Side chain changes in a nanobody against the toxin RelE

An arginine stands out at this site on the toxin RelE from Actinomycetes, sitting beside a histidine in a helical stretch. The rest of the site is mostly strands and loops.

Target sequence: MTDWKWDYNPSEEYLTAGLPVGVVAEVERIANELAALGRDAETAGSRPEDKPGGLRNFPIFGGRGFIQFLAVPRHECVYICSVVWHG

Starting nanobody sequence: EVQLVESGGRLVRTGGSLRLSCAASGLTGGVIISSWFRQAPGKEREVVADIADPGGITWHADFVKGRFTISRDNAKNTVYLQMNSLKPEDTAVYYCARSVLTPGGLIRHWGQGTQVTVSS

In silico complex, binder last:
Amino acid sequence: MTDWKWDYNPSEEYLTAGLPVGVVAEVERIANELAALGRDAETAGSRPEDKPGGLRNFPIFGGRGFIQFLAVPRHECVYICSVVWHG
Amino acid sequence: EVQLVESGGRLVRTGGSLRLSCAASGLTGGVIISSWFRQAPGKEREVVADIADPGGITWHADFVKGRFTISRDNAKNTVYLQMNSLKPEDTAVYYCARSVLTPGGLIRHWGQGTQVTVSS
């Protein structure tokens, strides 16, 4: 177990507005799993092609959407920065 | 265009205090993390403190814990570094950085720096 946590950035309201409740639940389940990885979250999911800054993607429901997240070891935190849902 | 402008650096005596400011303009994306870095002559640039948006998780490097505090005023789009109990080894150019989420990725913007000099 690690003592990493996760948080929405900039906010839960901004990132989850208009999403079905089941999608939000899945985002939060994945966020908890990523935080449990601790430093290994830095290599979880996939790296966006040709995009700088360390953001990574993790699929939702088999690719019907994805989250973008940033693992920051010195904060011991995973930040959920974007949620894309295709429906 | 994003611009970050640091201010507040000056000459102070050992034991003194300063407050650095970093005003931002032109930010069009979500700011994920704001930071202060410093660079002394002949040394690598090193992170001093971070503040995350929102919820305000802060992190301070061990060499400044208890002496420096990062903070933010979102209404003024400004990040601060309060520096107390200054030592000669704190002499450096201090840089503000902000990591901003854009369609093109997470982009880090830098200010031009403000000189802090701590005399014996």

Binding was never measured here, and every structure and outcome is a computed prediction. Each design made one change to the current lead, initially the starting nanobody.

1. The first design changed CDR2 proline 54, which lay against the target's Asn9 and Pro10, to serine. The predicted hold on the target was tighter, and this became the current lead. Ser54 still touched Asn9 and hydrogen bonded to target Asp7. That bond probably outweighed the contacts lost at binder Ile33 and Asp53.

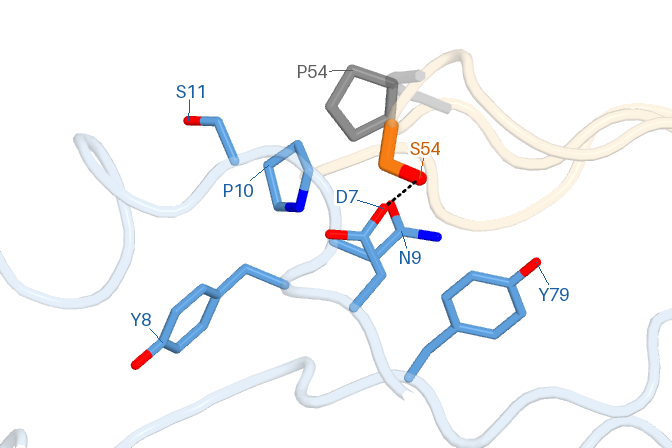
Proline 54 (gray) to serine (orange), with target residues including Asp7, Asn9 and Pro10 in blue. Throughout, dashed lines are the polar contacts of just the one model drawn; the text counts only contacts that most of the models share.

2. CDR3 leucine 106 was changed to glutamine. The leucine had touched target Gly53, Leu55 and Leu70 and shared a backbone hydrogen bond with target Pro52. The outcome was a steep decline in predicted binding. Gln106 kept Leu55 and bonded to the backbone of target Gly54, but its other contacts went, as did those of binder Pro103 and Ile107. A polar amide seemed a poor match for the target's leucines.

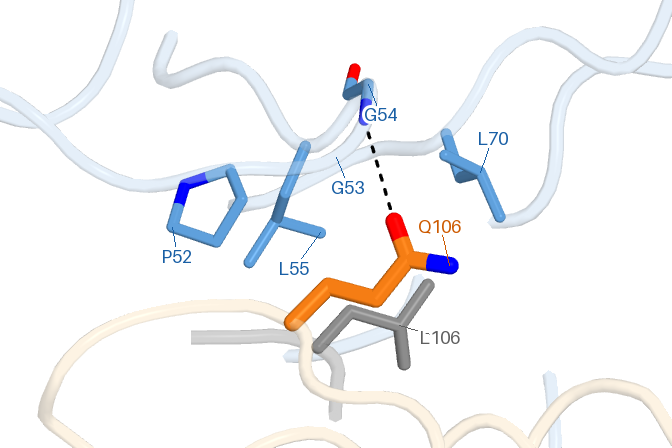
Leucine 106 to glutamine, with target Pro52, Gly54, Leu55 and Leu70.

3. Changing CDR2 aspartate 53, which only grazed target Asn9 and Pro10, to tryptophan basically left predicted binding as it was. The ring settled against Pro10, apparently to little benefit, and the change was not kept.

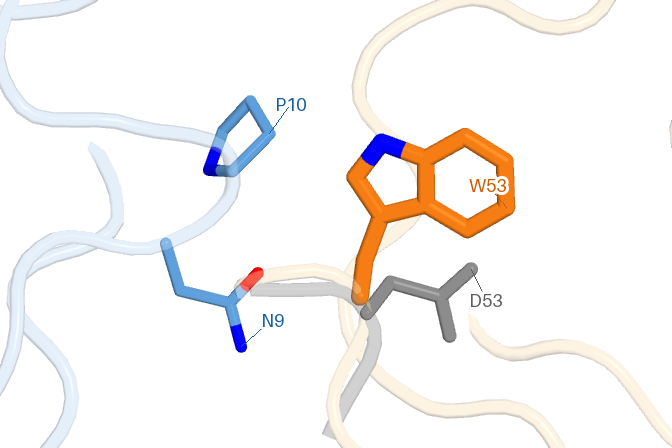
Aspartate 53 to tryptophan, with target Asn9 and Pro10.

4. CDR3 serine 99, which had no consistent target contact, was changed to leucine. The modelled hold was neither tighter nor looser, so serine stayed. Leu99 just brushed target Leu70. Contacts gained by binder Ile33 may have offset those lost by binder Leu101 and Ile107.

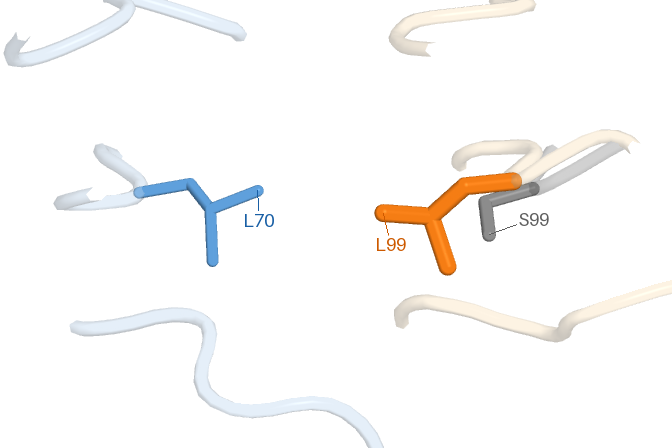
Serine 99 to leucine, with target Leu70.

5. CDR2 aspartate 50 was changed to glutamine. The aspartate had formed a salt bridge with target Arg74 and a hydrogen bond with target His75. Predicted binding declined sharply, and the model could not place the binder reliably. The likely cause was that a neutral amide cannot supply the charge that paired with Arg74.

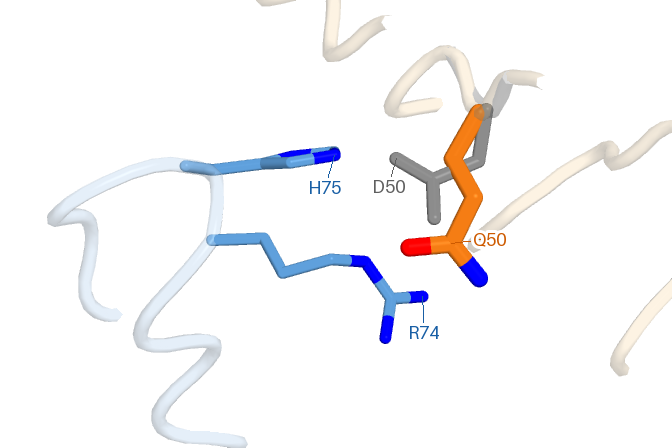
Aspartate 50 to glutamine, overlaid on the earlier design's pose, with target Arg74 and His75.

6. CDR1 isoleucine 33 lightly touched target Leu70, His75 and Tyr79. Changing it to leucine left computed binding about where it was, and isoleucine stayed. Leu33 only grazed His75, suggesting that the exact branching of this side chain mattered little.

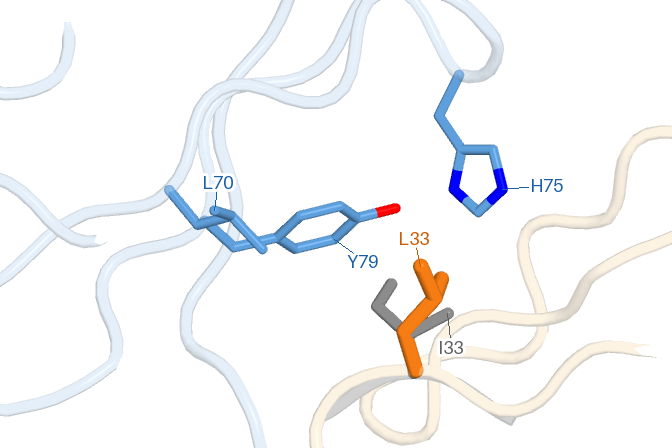
Isoleucine 33 to leucine, with target Leu70, His75 and Tyr79.

7. CDR3 leucine 106, bonded to target Pro52 and resting on Gly53, Leu55 and Leu70, was changed to serine. The predicted hold was far looser. No dependable pose emerged, but serine was presumably too small and polar to cover that hydrophobic patch.

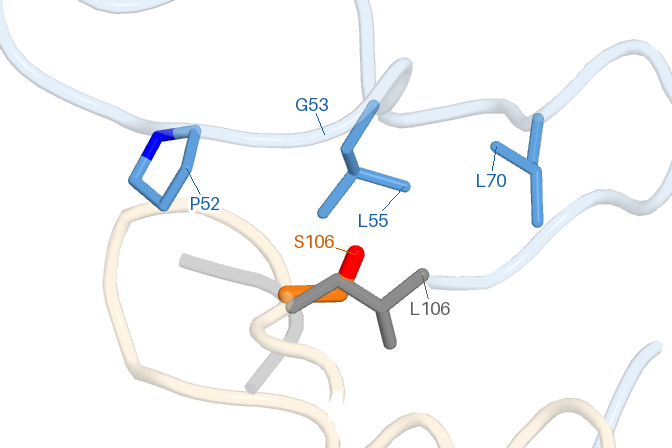
Leucine 106 to serine, with target Pro52, Gly53, Leu55 and Leu70.

8. CDR3 glycine 105, which skimmed target Lys51, Pro52 and Leu55, was changed to threonine. The result was a decline in predicted binding. Thr105 leaned on Lys51 and hydrogen bonded to the Pro52 backbone, while binder Leu106 and Ile107 lost their own contacts with Pro52. The new interactions seemed to displace a more useful arrangement.

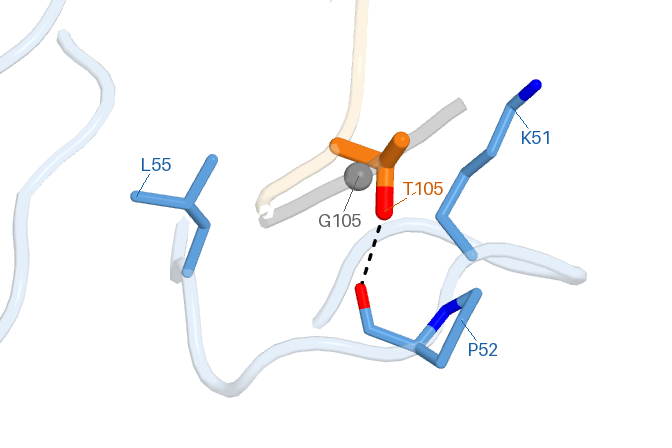
Glycine 105 to threonine, with target Lys51, Pro52 and Leu55.

9. Changing CDR2 tryptophan 59, which lay against target Arg74, to aspartate greatly reduced predicted binding. Asp59 still touched Arg74 and even formed a salt bridge with it, so the contacts alone did not explain the drop. Possibly the arginine, already paired with binder Asp50, gained more from a broad aromatic cover than from another charge.

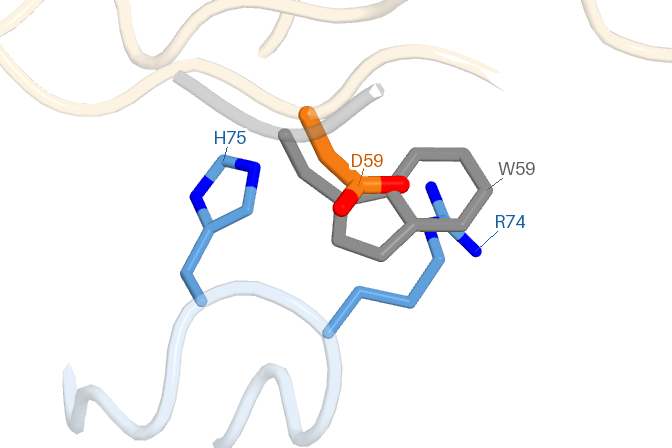
Tryptophan 59 to aspartate, with target Arg74 and His75.

10. CDR3 leucine 106, with its bond to target Pro52 and its seat on Gly53, Leu55 and Leu70, was changed to phenylalanine. The computed hold was looser. Phe106 reached both leucines but lost Gly53 and the backbone bond, and binder Leu101, Pro103 and Ile107 also shed contacts. Staying hydrophobic probably limited the damage, though the ring seemed too bulky for the loop to sit as before.

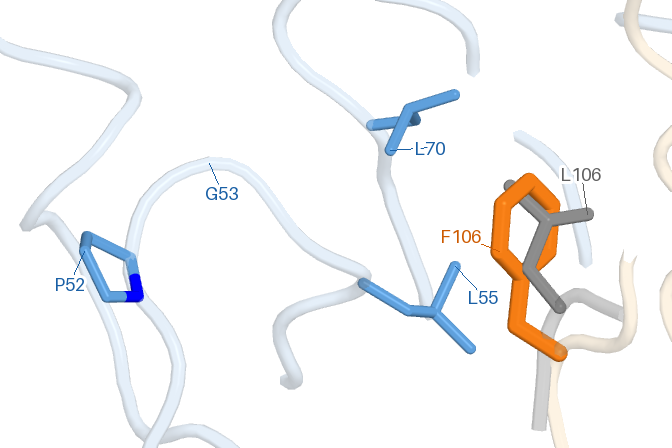
Leucine 106 to phenylalanine, with target Pro52, Gly53, Leu55 and Leu70.

11. CDR1 glycine 30, which made no lasting contact with the target, was changed to isoleucine. The outcome was an improvement in predicted binding, and the change joined Ser54 in the current lead. Ile30 rested on target Pro10 and Tyr14, probably burying ring surfaces that glycine could not reach.

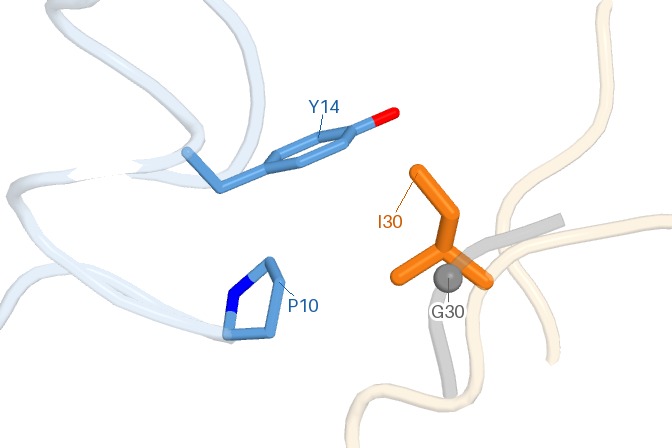
Glycine 30 to isoleucine, with target Pro10 and Tyr14.

12. Changing CDR2 aspartate 53, still in faint contact with target Asn9 and Pro10, to glycine boosted predicted binding and was carried forward. The contacts did not show why: Gly53 touched those residues just as faintly, and binder Ser54 lost its contact with Asn9. Tryptophan had also removed the charge, without benefit, so backbone freedom is a plausible guess.

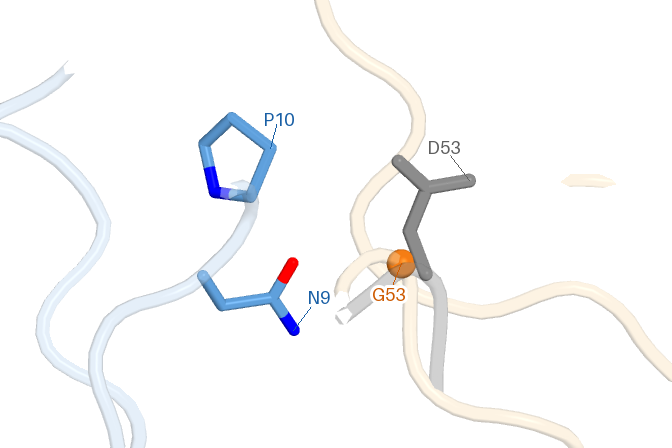
Aspartate 53 to glycine, with target Asn9 and Pro10.

13. CDR1 isoleucine 33, now brushing target Leu70, Val72 and His75, was changed to asparagine. The modelled hold was much looser. Asn33 grazed only His75, and binder Ile57, Trp59 and Leu101 lost contacts with target Tyr79, the Arg74 backbone and Leu55, respectively. Since leucine had been tolerated, a hydrophobic side chain here probably supported the surrounding interface.

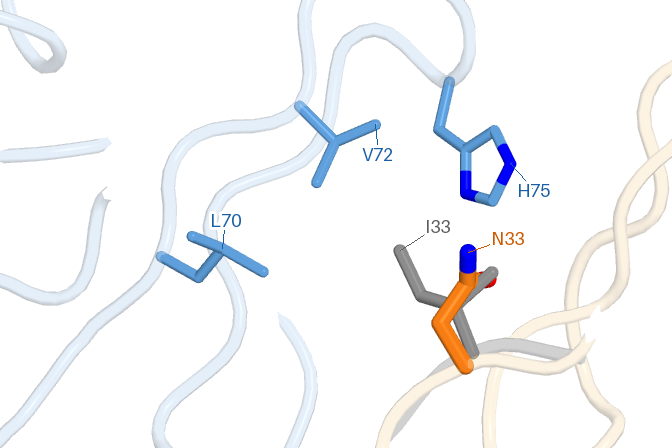
Isoleucine 33 to asparagine, with target Leu70, Val72 and His75.

14. CDR3 glycine 104, at the fringe of target Lys51 and Pro52, was changed to histidine. There was no real change in predicted binding, and glycine stayed. His104 remained just as peripheral, its ring apparently finding no partner.

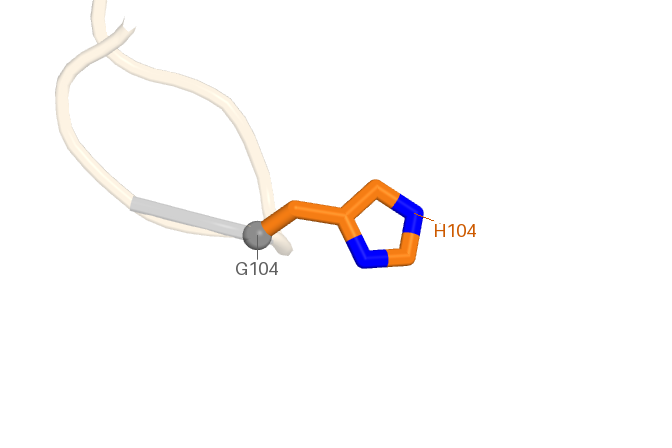
Glycine 104 to histidine in the binder.

15. CDR1 isoleucine 32 sat against target Asn9 and Cys81, with a hydrogen bond from its backbone to Asn9. Changing it to asparagine cut predicted binding severely. The bond survived but the packing did not, and binder Ile57 came away from target His75. Much of this position's value therefore seemed to lie in its nonpolar side chain.

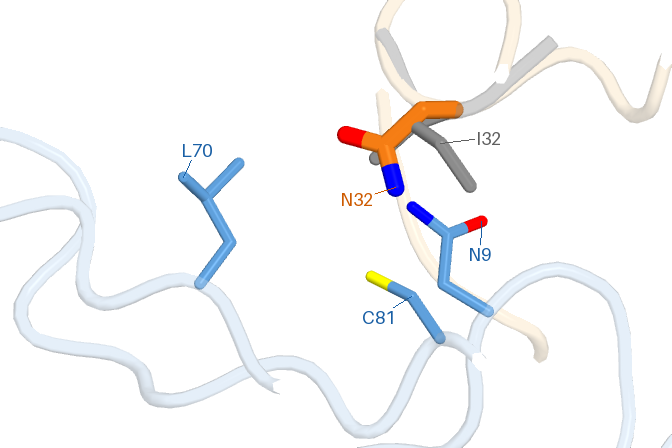
Isoleucine 32 to asparagine, with target Asn9, Leu70 and Cys81.

16. CDR2 isoleucine 57, which touched target Lys5, His75, Cys77 and Tyr79, was changed to leucine. The predicted hold was about the same, and the current lead stood. Leu57 kept only His75, so the other contacts may have contributed less than their spread suggested.

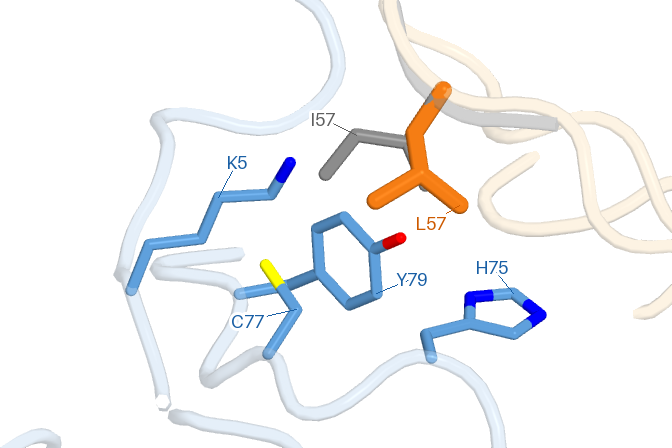
Isoleucine 57 to leucine, with target Lys5, His75, Cys77 and Tyr79.

17. CDR3 leucine 106, still bonded to target Pro52 and touching Gly53, Leu55 and Leu70, was changed to proline. A large decline in computed binding followed. Pro106 retained only Leu55, binder Ile32 and Leu101 left target Cys81, and binder Pro103 lost its bond to target Lys51. Proline lacks a backbone NH and restricts the chain, which likely disrupted the pairing of the loops.

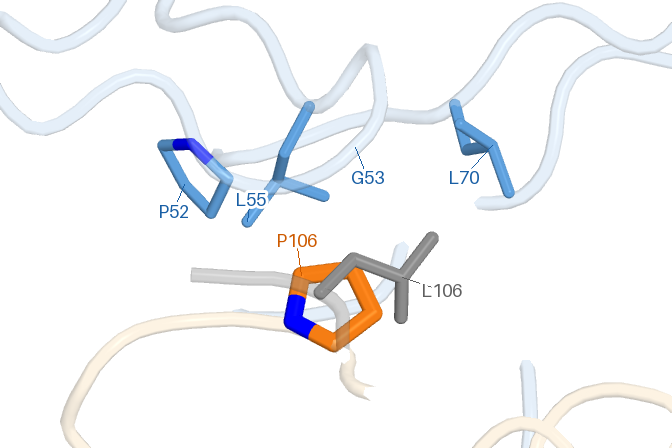
Leucine 106 to proline, with target Pro52, Gly53, Leu55 and Leu70.

18. Changing CDR3 glycine 104, which scarcely met target Lys51 and Pro52, to glutamine basically left predicted binding as it was, and the change was not kept. Gln104 made the same glancing contacts, suggesting that side chains here stayed largely outside the interface.

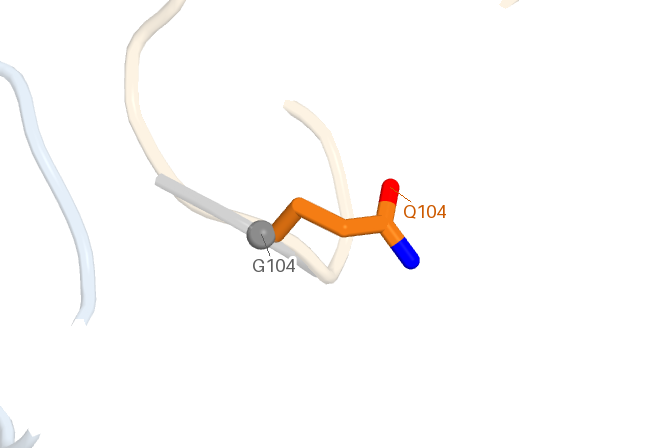
Glycine 104 to glutamine in the binder.

The best overall was design 12, which combined proline 54 to serine, glycine 30 to isoleucine and aspartate 53 to glycine. Its predicted binding was far better than that of the starting nanobody, and its interface was modelled with confidence.

Final sequence: EVQLVESGGRLVRTGGSLRLSCAASGLTGIVIISSWFRQAPGKEREVVADIAGSGGITWHADFVKGRFTISRDNAKNTVYLQMNSLKPEDTAVYYCARSVLTPGGLIRHWGQGTQVTVSS

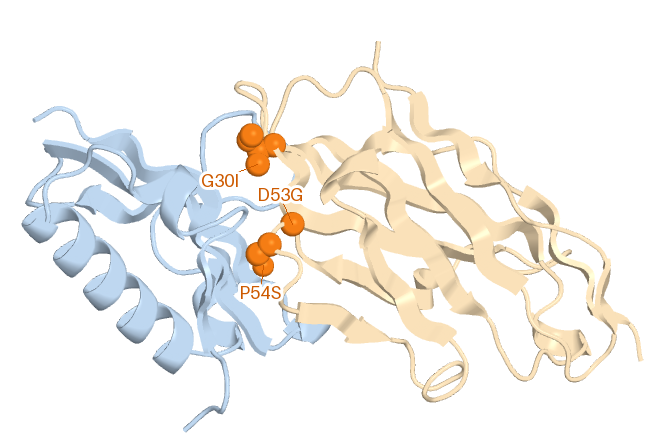
The final complex, with the target in pale blue, the binder in pale orange and side chains that differ from the start as orange spheres.

For this target, the predictions favored a binder that met target Arg74 and His75 with both an acidic Asp50 and an aromatic Trp59. They also favored leucine at binder position 106, covering target Leu55 and Leu70 while its backbone paired with target Pro52. Around the target's Asn9 and Pro10, the preferred binder residues were hydrophobic Ile30 and Ile32, a flexible Gly53, and Ser54 for its hydrogen bond to target Asp7. Binder position 33 did best with an aliphatic side chain despite its light contact, while positions 57, 99 and 104 tolerated the changes tried without gaining from them.

The predictions argued against neutralizing binder Asp50, putting polar side chains at 32, 33 or 106, or trading Trp59 for another acid. They also disfavored threonine at 105 and phenylalanine or proline at 106, each of which cost Leu106's position its backbone bond to target Pro52.